The target is a phosphoribosylglycinamide synthetase N-terminal domain-containing protein from Bacillaceae.

Target sequence: MNVLIIGRGGREHTIAWKVNQSELVSQVFVAPGNDGMTDAAKLVPIDEGDHESLIRFAKRKRNRLNHCRSRGSFNRRCR

Starting minibinder: DFLTLNFPKGASQAERAFYLVELFKISKSEIIKKLIIELVYFAFKMAIKEEPSKKKEISAKKKEYISFLLNN

Backbone model:
Amino acid sequence: MNVLIIGRGGREHTIAWKVNQSELVSQVFVAPGNDGMTDAAKLVPIDEGDHESLIRFAKRKRNRLNHCRSRGSFNRRCR
Amino acid sequence: DFLTLNFPKGASQAERAFYLVELFKISKSEIIKKLIIELVYFAFKMAIKEEPSKKKEISAKKKEYISFLLNN
């Protein structure tokens, strides 16, 4: 499972650190975060007030694998 | 599964626990629900660290929230 945390402060770093320890979690993202959080999360350059971009990001990550299909050739963009 | 956490700015650890319970109520995913339970325990742990003098009060609220989460 993937988790997106919205914010840039130390409290977001603390929760990102805790979420990253869970056996249920594959990847933690923080939007926009700060450079001190890279030990626990990948940073996403989207402002916390930009709800439309945040929603699009979450939908893209959720739906990316649904568009990967084999068509008899292995020169696909999905890996 | 994909979970987005957008805690209200300035929220106390008790308010974060409440936010997490509300996310639990609307979640359709069992893996998301399991993670939320882990984070509610963490929020109450941090609440006790921030206000040790209120440990009894915070622990009572923790029991209430955990009981709800485990029965739903």
């Amino acid at each position: 499972m993937n988790v997106l945390i919205i914010g840039r402060g130390g409290r977001e770093h603390t929760i990102a650190w805790k979420v990253n320890q869970s056996e249920l979690v594959s990847q933690v993202f923080v939007a926009p975060g700060n450079d001190g959080m890279t030990d626990a999360a990948k940073l996403v350059p989207i402002d916390e007030g930009d709800h439309e971009s945040l929603i699009r990001f979450a939908k893209r990550k959720r739906n990316r694998l649904n568009h990967c299909r084999s068509r008899g050739s292995f020169n696909r963009r999905c890996r | 599964d994909f979970l987005t956490l957008n805690f209200p700015k300035g929220a106390s650890q008790a308010e974060r626990a409440f936010y997490l319970v509300e996310l639990f109520k609307i979640s359709k995913s069992e893996i998301i629900k399991k993670l939320i339970i882990e984070l509610v325990y963490f929020a109450f742990k941090m609440a006790i660290k921030e206000e040790p003098s209120k440990k009894k009060e915070i622990s009572a609220k923790k029991k209430e929230y955990i009981s709800f989460l485990l029965n739903n």

Every structure and every effect on binding described here is a computer prediction, not a measurement.

The first round puts tyrosine in place of the binder's loop residue Asn6 and isoleucine in place of Leu39, in its second helix. The variant ranks lower than the starting design, which remains the baseline. Tyr6 keeps the contact with target Ile6 and adds hydrogen bonds to His51 and the Glu48 backbone, while Ile39 reaches target Lys18 as well as Val19. However, binder Phe7 and Phe42 both lose target Ile15, which may outweigh the gains.

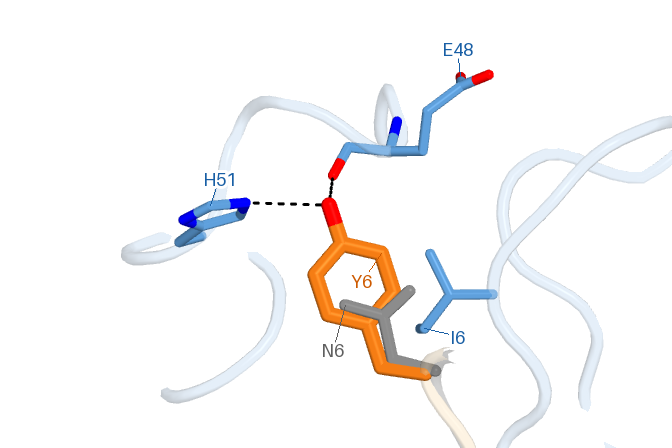
Tyrosine in place of Asn6 near target Ile6, Glu48 and His51, with the old side chain gray, the new one orange and target residues blue. Here and below, any dashes link polar atoms that lie close in one sampled model; only those that persist from model to model count as bonds in the text.

Next come aspartate in place of Phe2, in the binder's strand, and alanine in place of Leu35, in its second helix. Together they are predicted to weaken binding. Phe2 packs against target Asn2, Leu4, Ala58, Lys61 and Arg62, but the small, charged aspartate retains only Asn2. Ala35 still touches target Met1 but falls short of Val25. Either loss of nonpolar packing could be responsible.

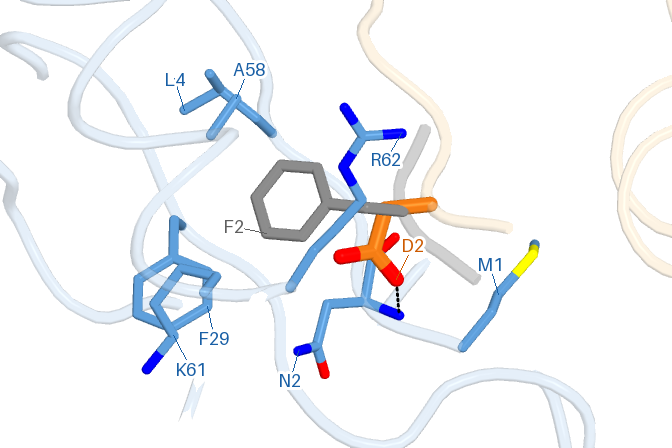
Aspartate in place of Phe2, with target Asn2, Leu4, Ala58, Lys61 and Arg62.

With leucine in place of Ile31, in the second helix, the design ranks about the same, so the baseline stands. Isoleucine rests on target Met1 and Leu24, whereas leucine only grazes them, suggesting that this packing contributes little.

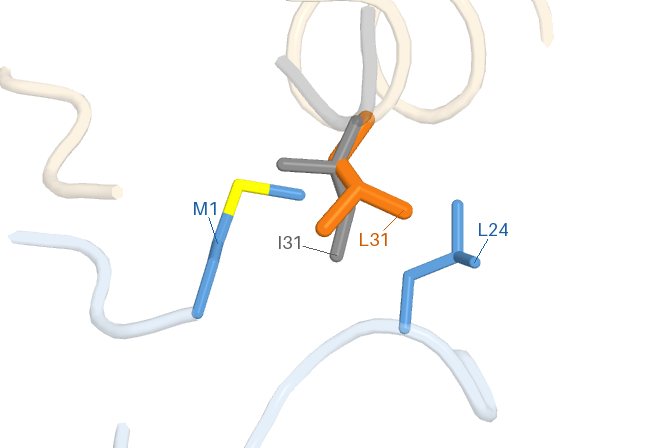
Leucine in place of Ile31, beside target Met1 and Leu24.

Leucine in place of Glu38, further along that helix, is predicted to destabilize the complex. Glutamate hydrogen-bonds to target Ser22. Leucine cannot make that bond and hardly reaches the serine, so this spot probably calls for a polar partner.

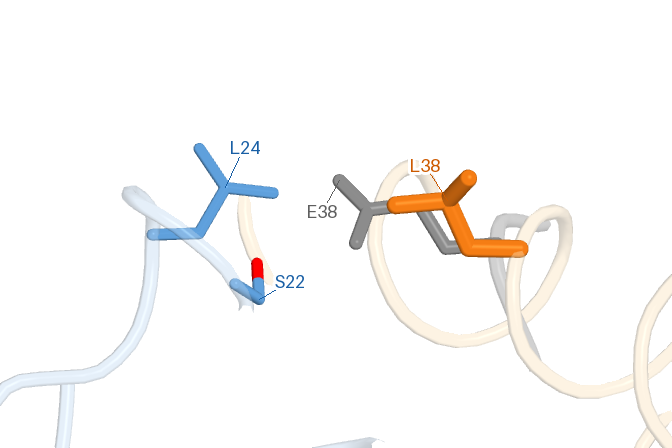
Leucine in place of Glu38, near target Ser22 and Leu24.

The next round combines glutamate in place of Leu3 with phenylalanine in place of Leu39. It ranks far lower, and the binder has no reliable placement on the target. In the baseline, Leu3 forms backbone hydrogen bonds with target Asn2 and Leu4, and Leu39 packs against Val19. A charge in the strand or a bulky ring on the helix could upset the fit, but their effects cannot be separated.

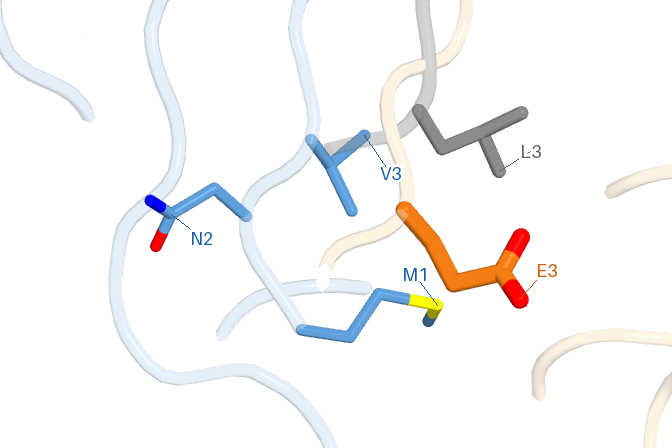
Glutamate in place of Leu3, with target Met1, Asn2 and Val3.

Arginine in place of Lys34, in the second helix, leaves predicted binding about level. It packs against target Leu24, which lysine only brushes, but the added contact brings no evident benefit and lysine stays.

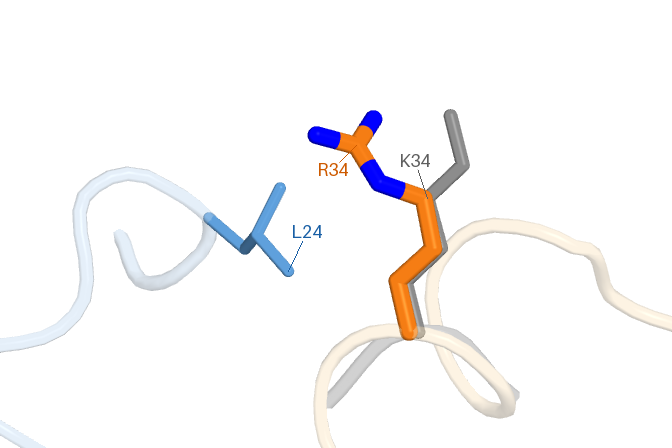
Arginine in place of Lys34, beside target Leu24.

Glutamine in place of Leu35, together with valine in place of Phe42, is predicted to weaken binding greatly. No dependable binding arrangement emerges. The original residues anchor the second helix, Leu35 on target Met1 and Val25, and Phe42 on Thr14, Ile15 and Lys18. Making one polar and shrinking the other plausibly removes too much hydrophobic support.

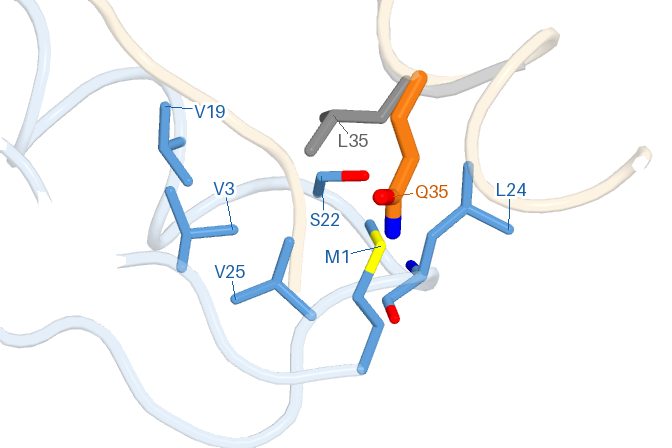
Glutamine in place of Leu35, overlaid on the baseline's pose near target Met1, Val3, Val19 and Val25.

Leucine in place of Phe2 ranks higher and becomes the baseline. It keeps target Asn2, Ala58, Lys61 and Arg62 and picks up Val3, while giving up Leu4 and a backbone hydrogen bond with Arg62. A branched aliphatic side chain may fit between the target's strand and helix more comfortably than a rigid ring. Unlike aspartate, it still reaches both.

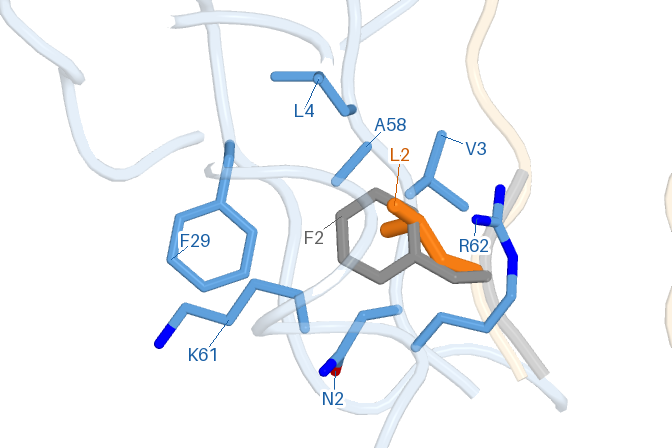
Leucine in place of Phe2, among target Asn2, Val3, Leu4, Ala58, Lys61 and Arg62.

Arginine in place of Leu3 is predicted to destabilize the complex severely. The backbone hydrogen bonds to target Asn2 and Leu4 survive, and binder Leu2 even gains contact with Leu4, so the contacts do not explain the drop. A long, charged side chain may be hard to accommodate here.

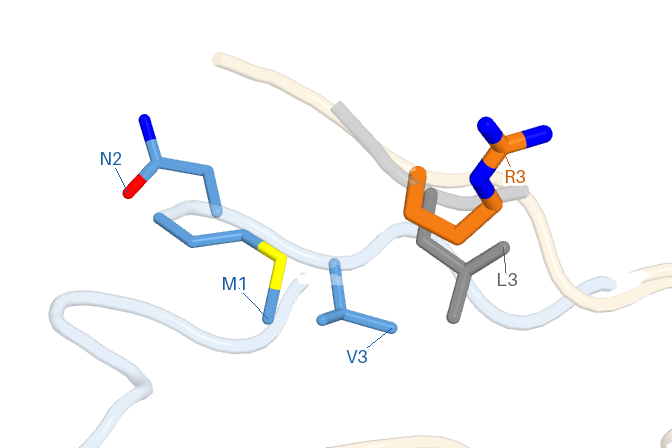
Arginine in place of Leu3, with target Met1, Asn2 and Val3.

Tyrosine in place of Leu3 also ranks lower, though less drastically. Again the backbone pairing holds, and added packing elsewhere, including binder Phe42 against target Trp17, does not compensate. Since tyrosine is uncharged, size or shape may matter here too.

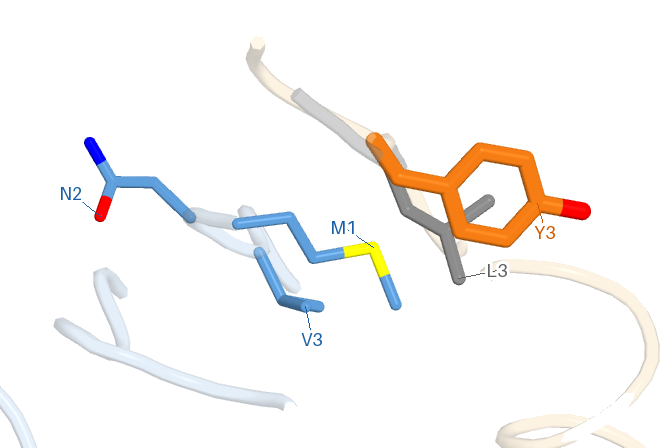
Tyrosine in place of Leu3, with target Met1, Asn2 and Val3.

Alanine in place of Ile31 makes no clear difference to the ranking and is not kept. It scarcely touches target Met1 and Leu24, and binder Ile32 loses Met1 too, further evidence that this packing is dispensable.

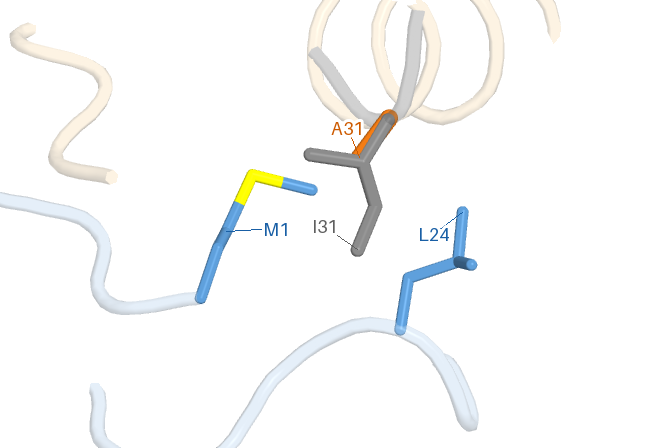
Alanine in place of Ile31, beside target Met1 and Leu24.

Methionine in place of Leu2, paired with glycine in place of the loop residue Ala11, is predicted to weaken binding. Met2 keeps leucine's partners and adds target Leu4, and Gly11 preserves the backbone hydrogen bond to target Arg11. No lost contact accounts for the result, although glycine could make the loop floppier.

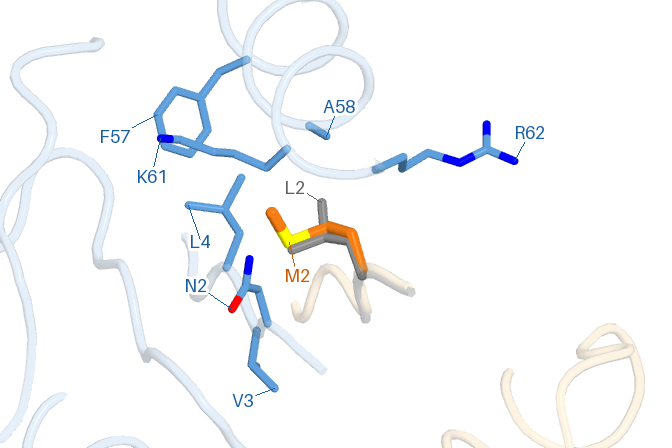
Methionine in place of Leu2 in the paired variant, with target Val3, Leu4, Ala58, Lys61 and Arg62.

On its own, methionine in place of Leu2 ranks level with the baseline, and leucine stays. Methionine trades target Ala58 for Leu4 and seems an adequate nonpolar substitute. This points to Gly11, alone or in combination, as the liability in the previous round.

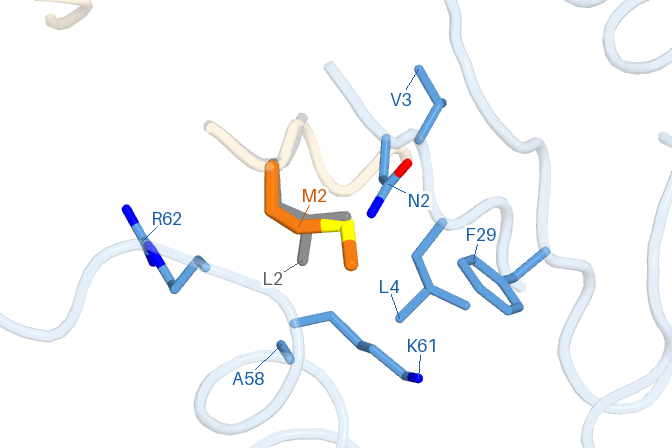
Methionine alone in place of Leu2, with target Val3, Leu4, Ala58, Lys61 and Arg62.

Methionine in place of Gln13, in the binder's first helix, is predicted to strengthen binding and is carried forward. Glutamine makes only glancing contact with target Arg11, whereas methionine packs against Arg11, Thr14 and Ile15. Its flexible, nonpolar chain probably covers this patch of target helix better than an amide can. Nearby, binder Met46 gains target Thr14, and Phe42 exchanges Ile15 for Trp17.

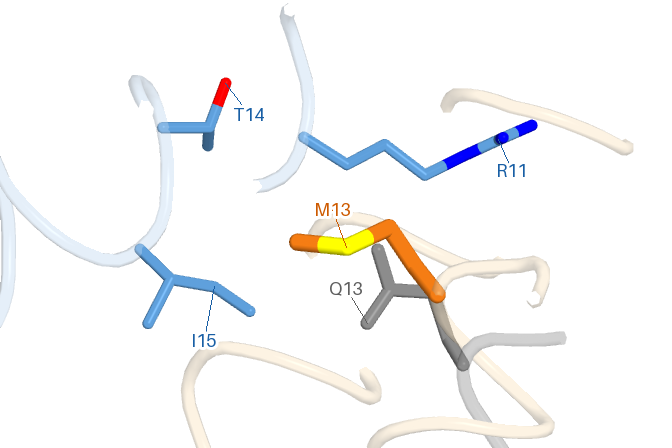
Methionine in place of Gln13, against target Arg11, Thr14 and Ile15.

With lysine in place of Leu5, in the strand, the design ranks far lower and its position on the target becomes uncertain. Leu5 packs against target Val3 and Ile5 while its backbone pairs with Leu4 and Ile6. Burying a charge among these nonpolar residues is likely costly enough to disrupt the pairing.

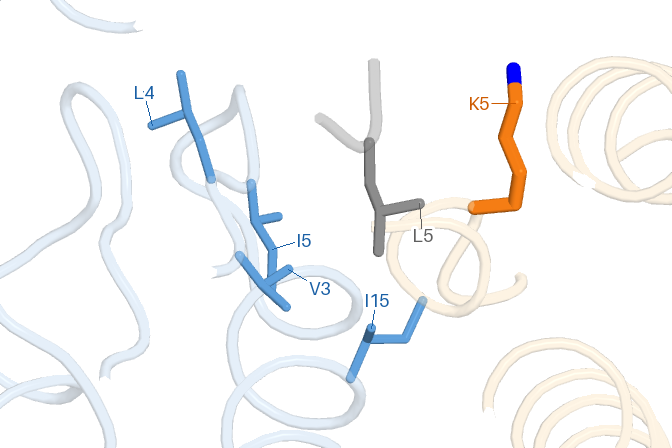
Lysine in place of Leu5, overlaid on the baseline's pose near target Val3, Leu4, Ile5 and Ile15.

Another round puts glutamine back in place of Met13 and leucine in place of Arg16, both in the first helix. Predicted binding weakens sharply. Gln13 gives up methionine's packing. Leu16 still touches target Arg11 and removes the like charge beside it, but forfeits the salt bridge to Glu12. Binder Glu50 also loses its salt bridge to Arg11. Undoing Met13 presumably explains part of the decline, and the lost charge pairs may add to it.

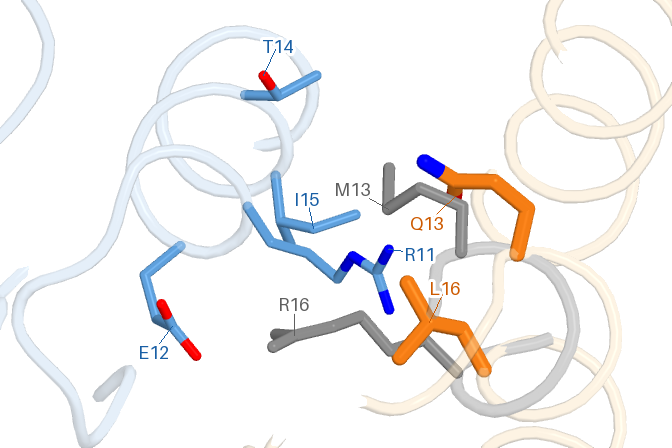
Leucine in place of Arg16 and glutamine in place of Met13, with target Arg11, Glu12, Thr14 and Ile15.

Glutamine in place of Asp1, at the binder's tip, and tyrosine in place of Phe18, in its first helix, are together predicted to stabilize the complex. This becomes the baseline. Gln1 keeps the backbone hydrogen bond to target Asn2, and neither residue at position 18 consistently touches the target. Binder Arg16 gains packing on target Ile15, but the contacts offer little explanation, and neither replacement can be credited alone.

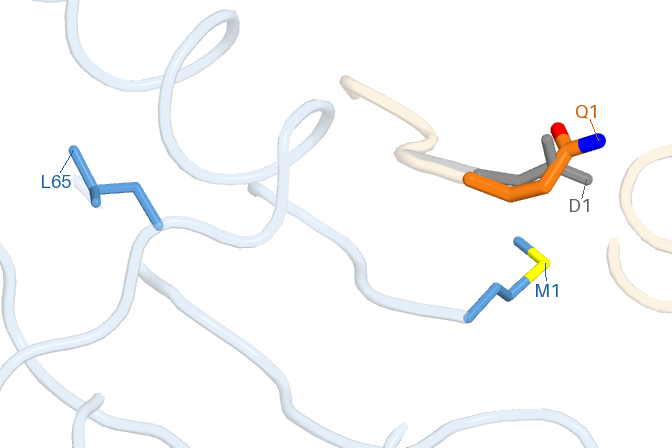
Glutamine in place of Asp1, with target Met1 and Leu65.

Serine in place of Ile31 leaves the ranking essentially unchanged, so isoleucine remains. Like leucine and alanine, serine only skims target Met1 and Leu24, indicating that even a small polar residue is tolerated.

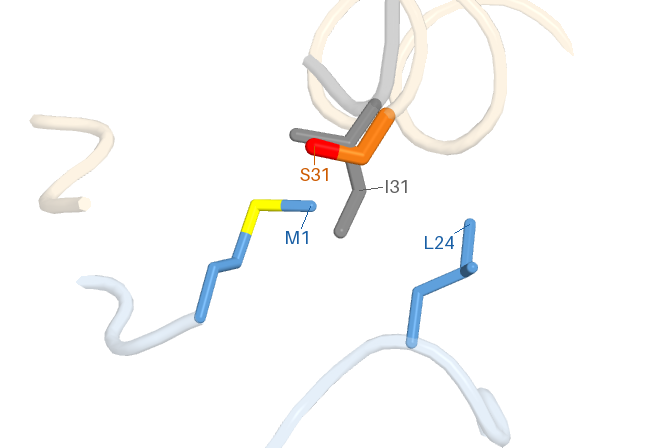
Serine in place of Ile31, beside target Met1 and Leu24.

The best design carries Gln1, Leu2, Met13 and Tyr18. It ranks far higher than the starting design, with a confidently predicted interface.

Final minibinder: QLLTLNFPKGASMAERAYYLVELFKISKSEIIKKLIIELVYFAFKMAIKEEPSKKKEISAKKKEYISFLLNN

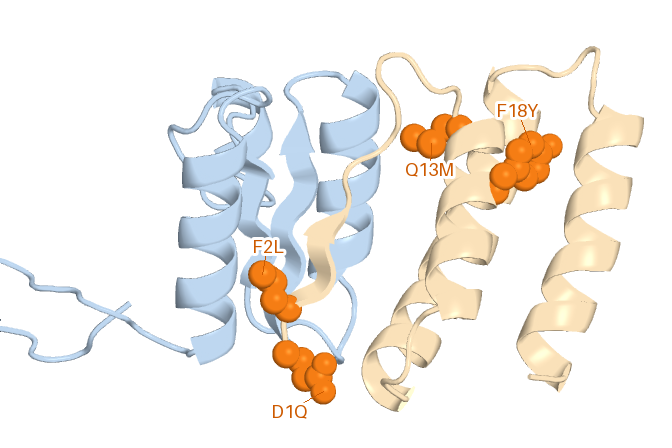
The final complex, with the target pale blue, the binder pale orange and side chains that differ from the start as orange spheres.

The predictions favor a binder strand that pairs with the target's backbone at Asn2, Leu4 and Ile6 and presents aliphatic side chains. That means leucine or methionine at binder position 2, leucine at 3, and leucine at 5 against target Val3 and Ile5. Along the target helix, they favor methionine at binder position 13 to cover Arg11, Thr14 and Ile15, and the modelled interface retains salt bridges from binder Arg16 to Glu12 and from binder Glu50 to Arg11.

In the binder's second helix, Glu38 appears useful as a hydrogen-bond partner for target Ser22. Leu35, Leu39 and Phe42 look worth keeping as hydrophobic anchors, though each is changed only in a pair. Gln1 and Tyr18 are likewise supported only together. Position 31 is permissive, and 34 accepts lysine or arginine. The predictions argue against charged side chains in the strand, tyrosine at 3, leucine at 38 and probably glycine at 11.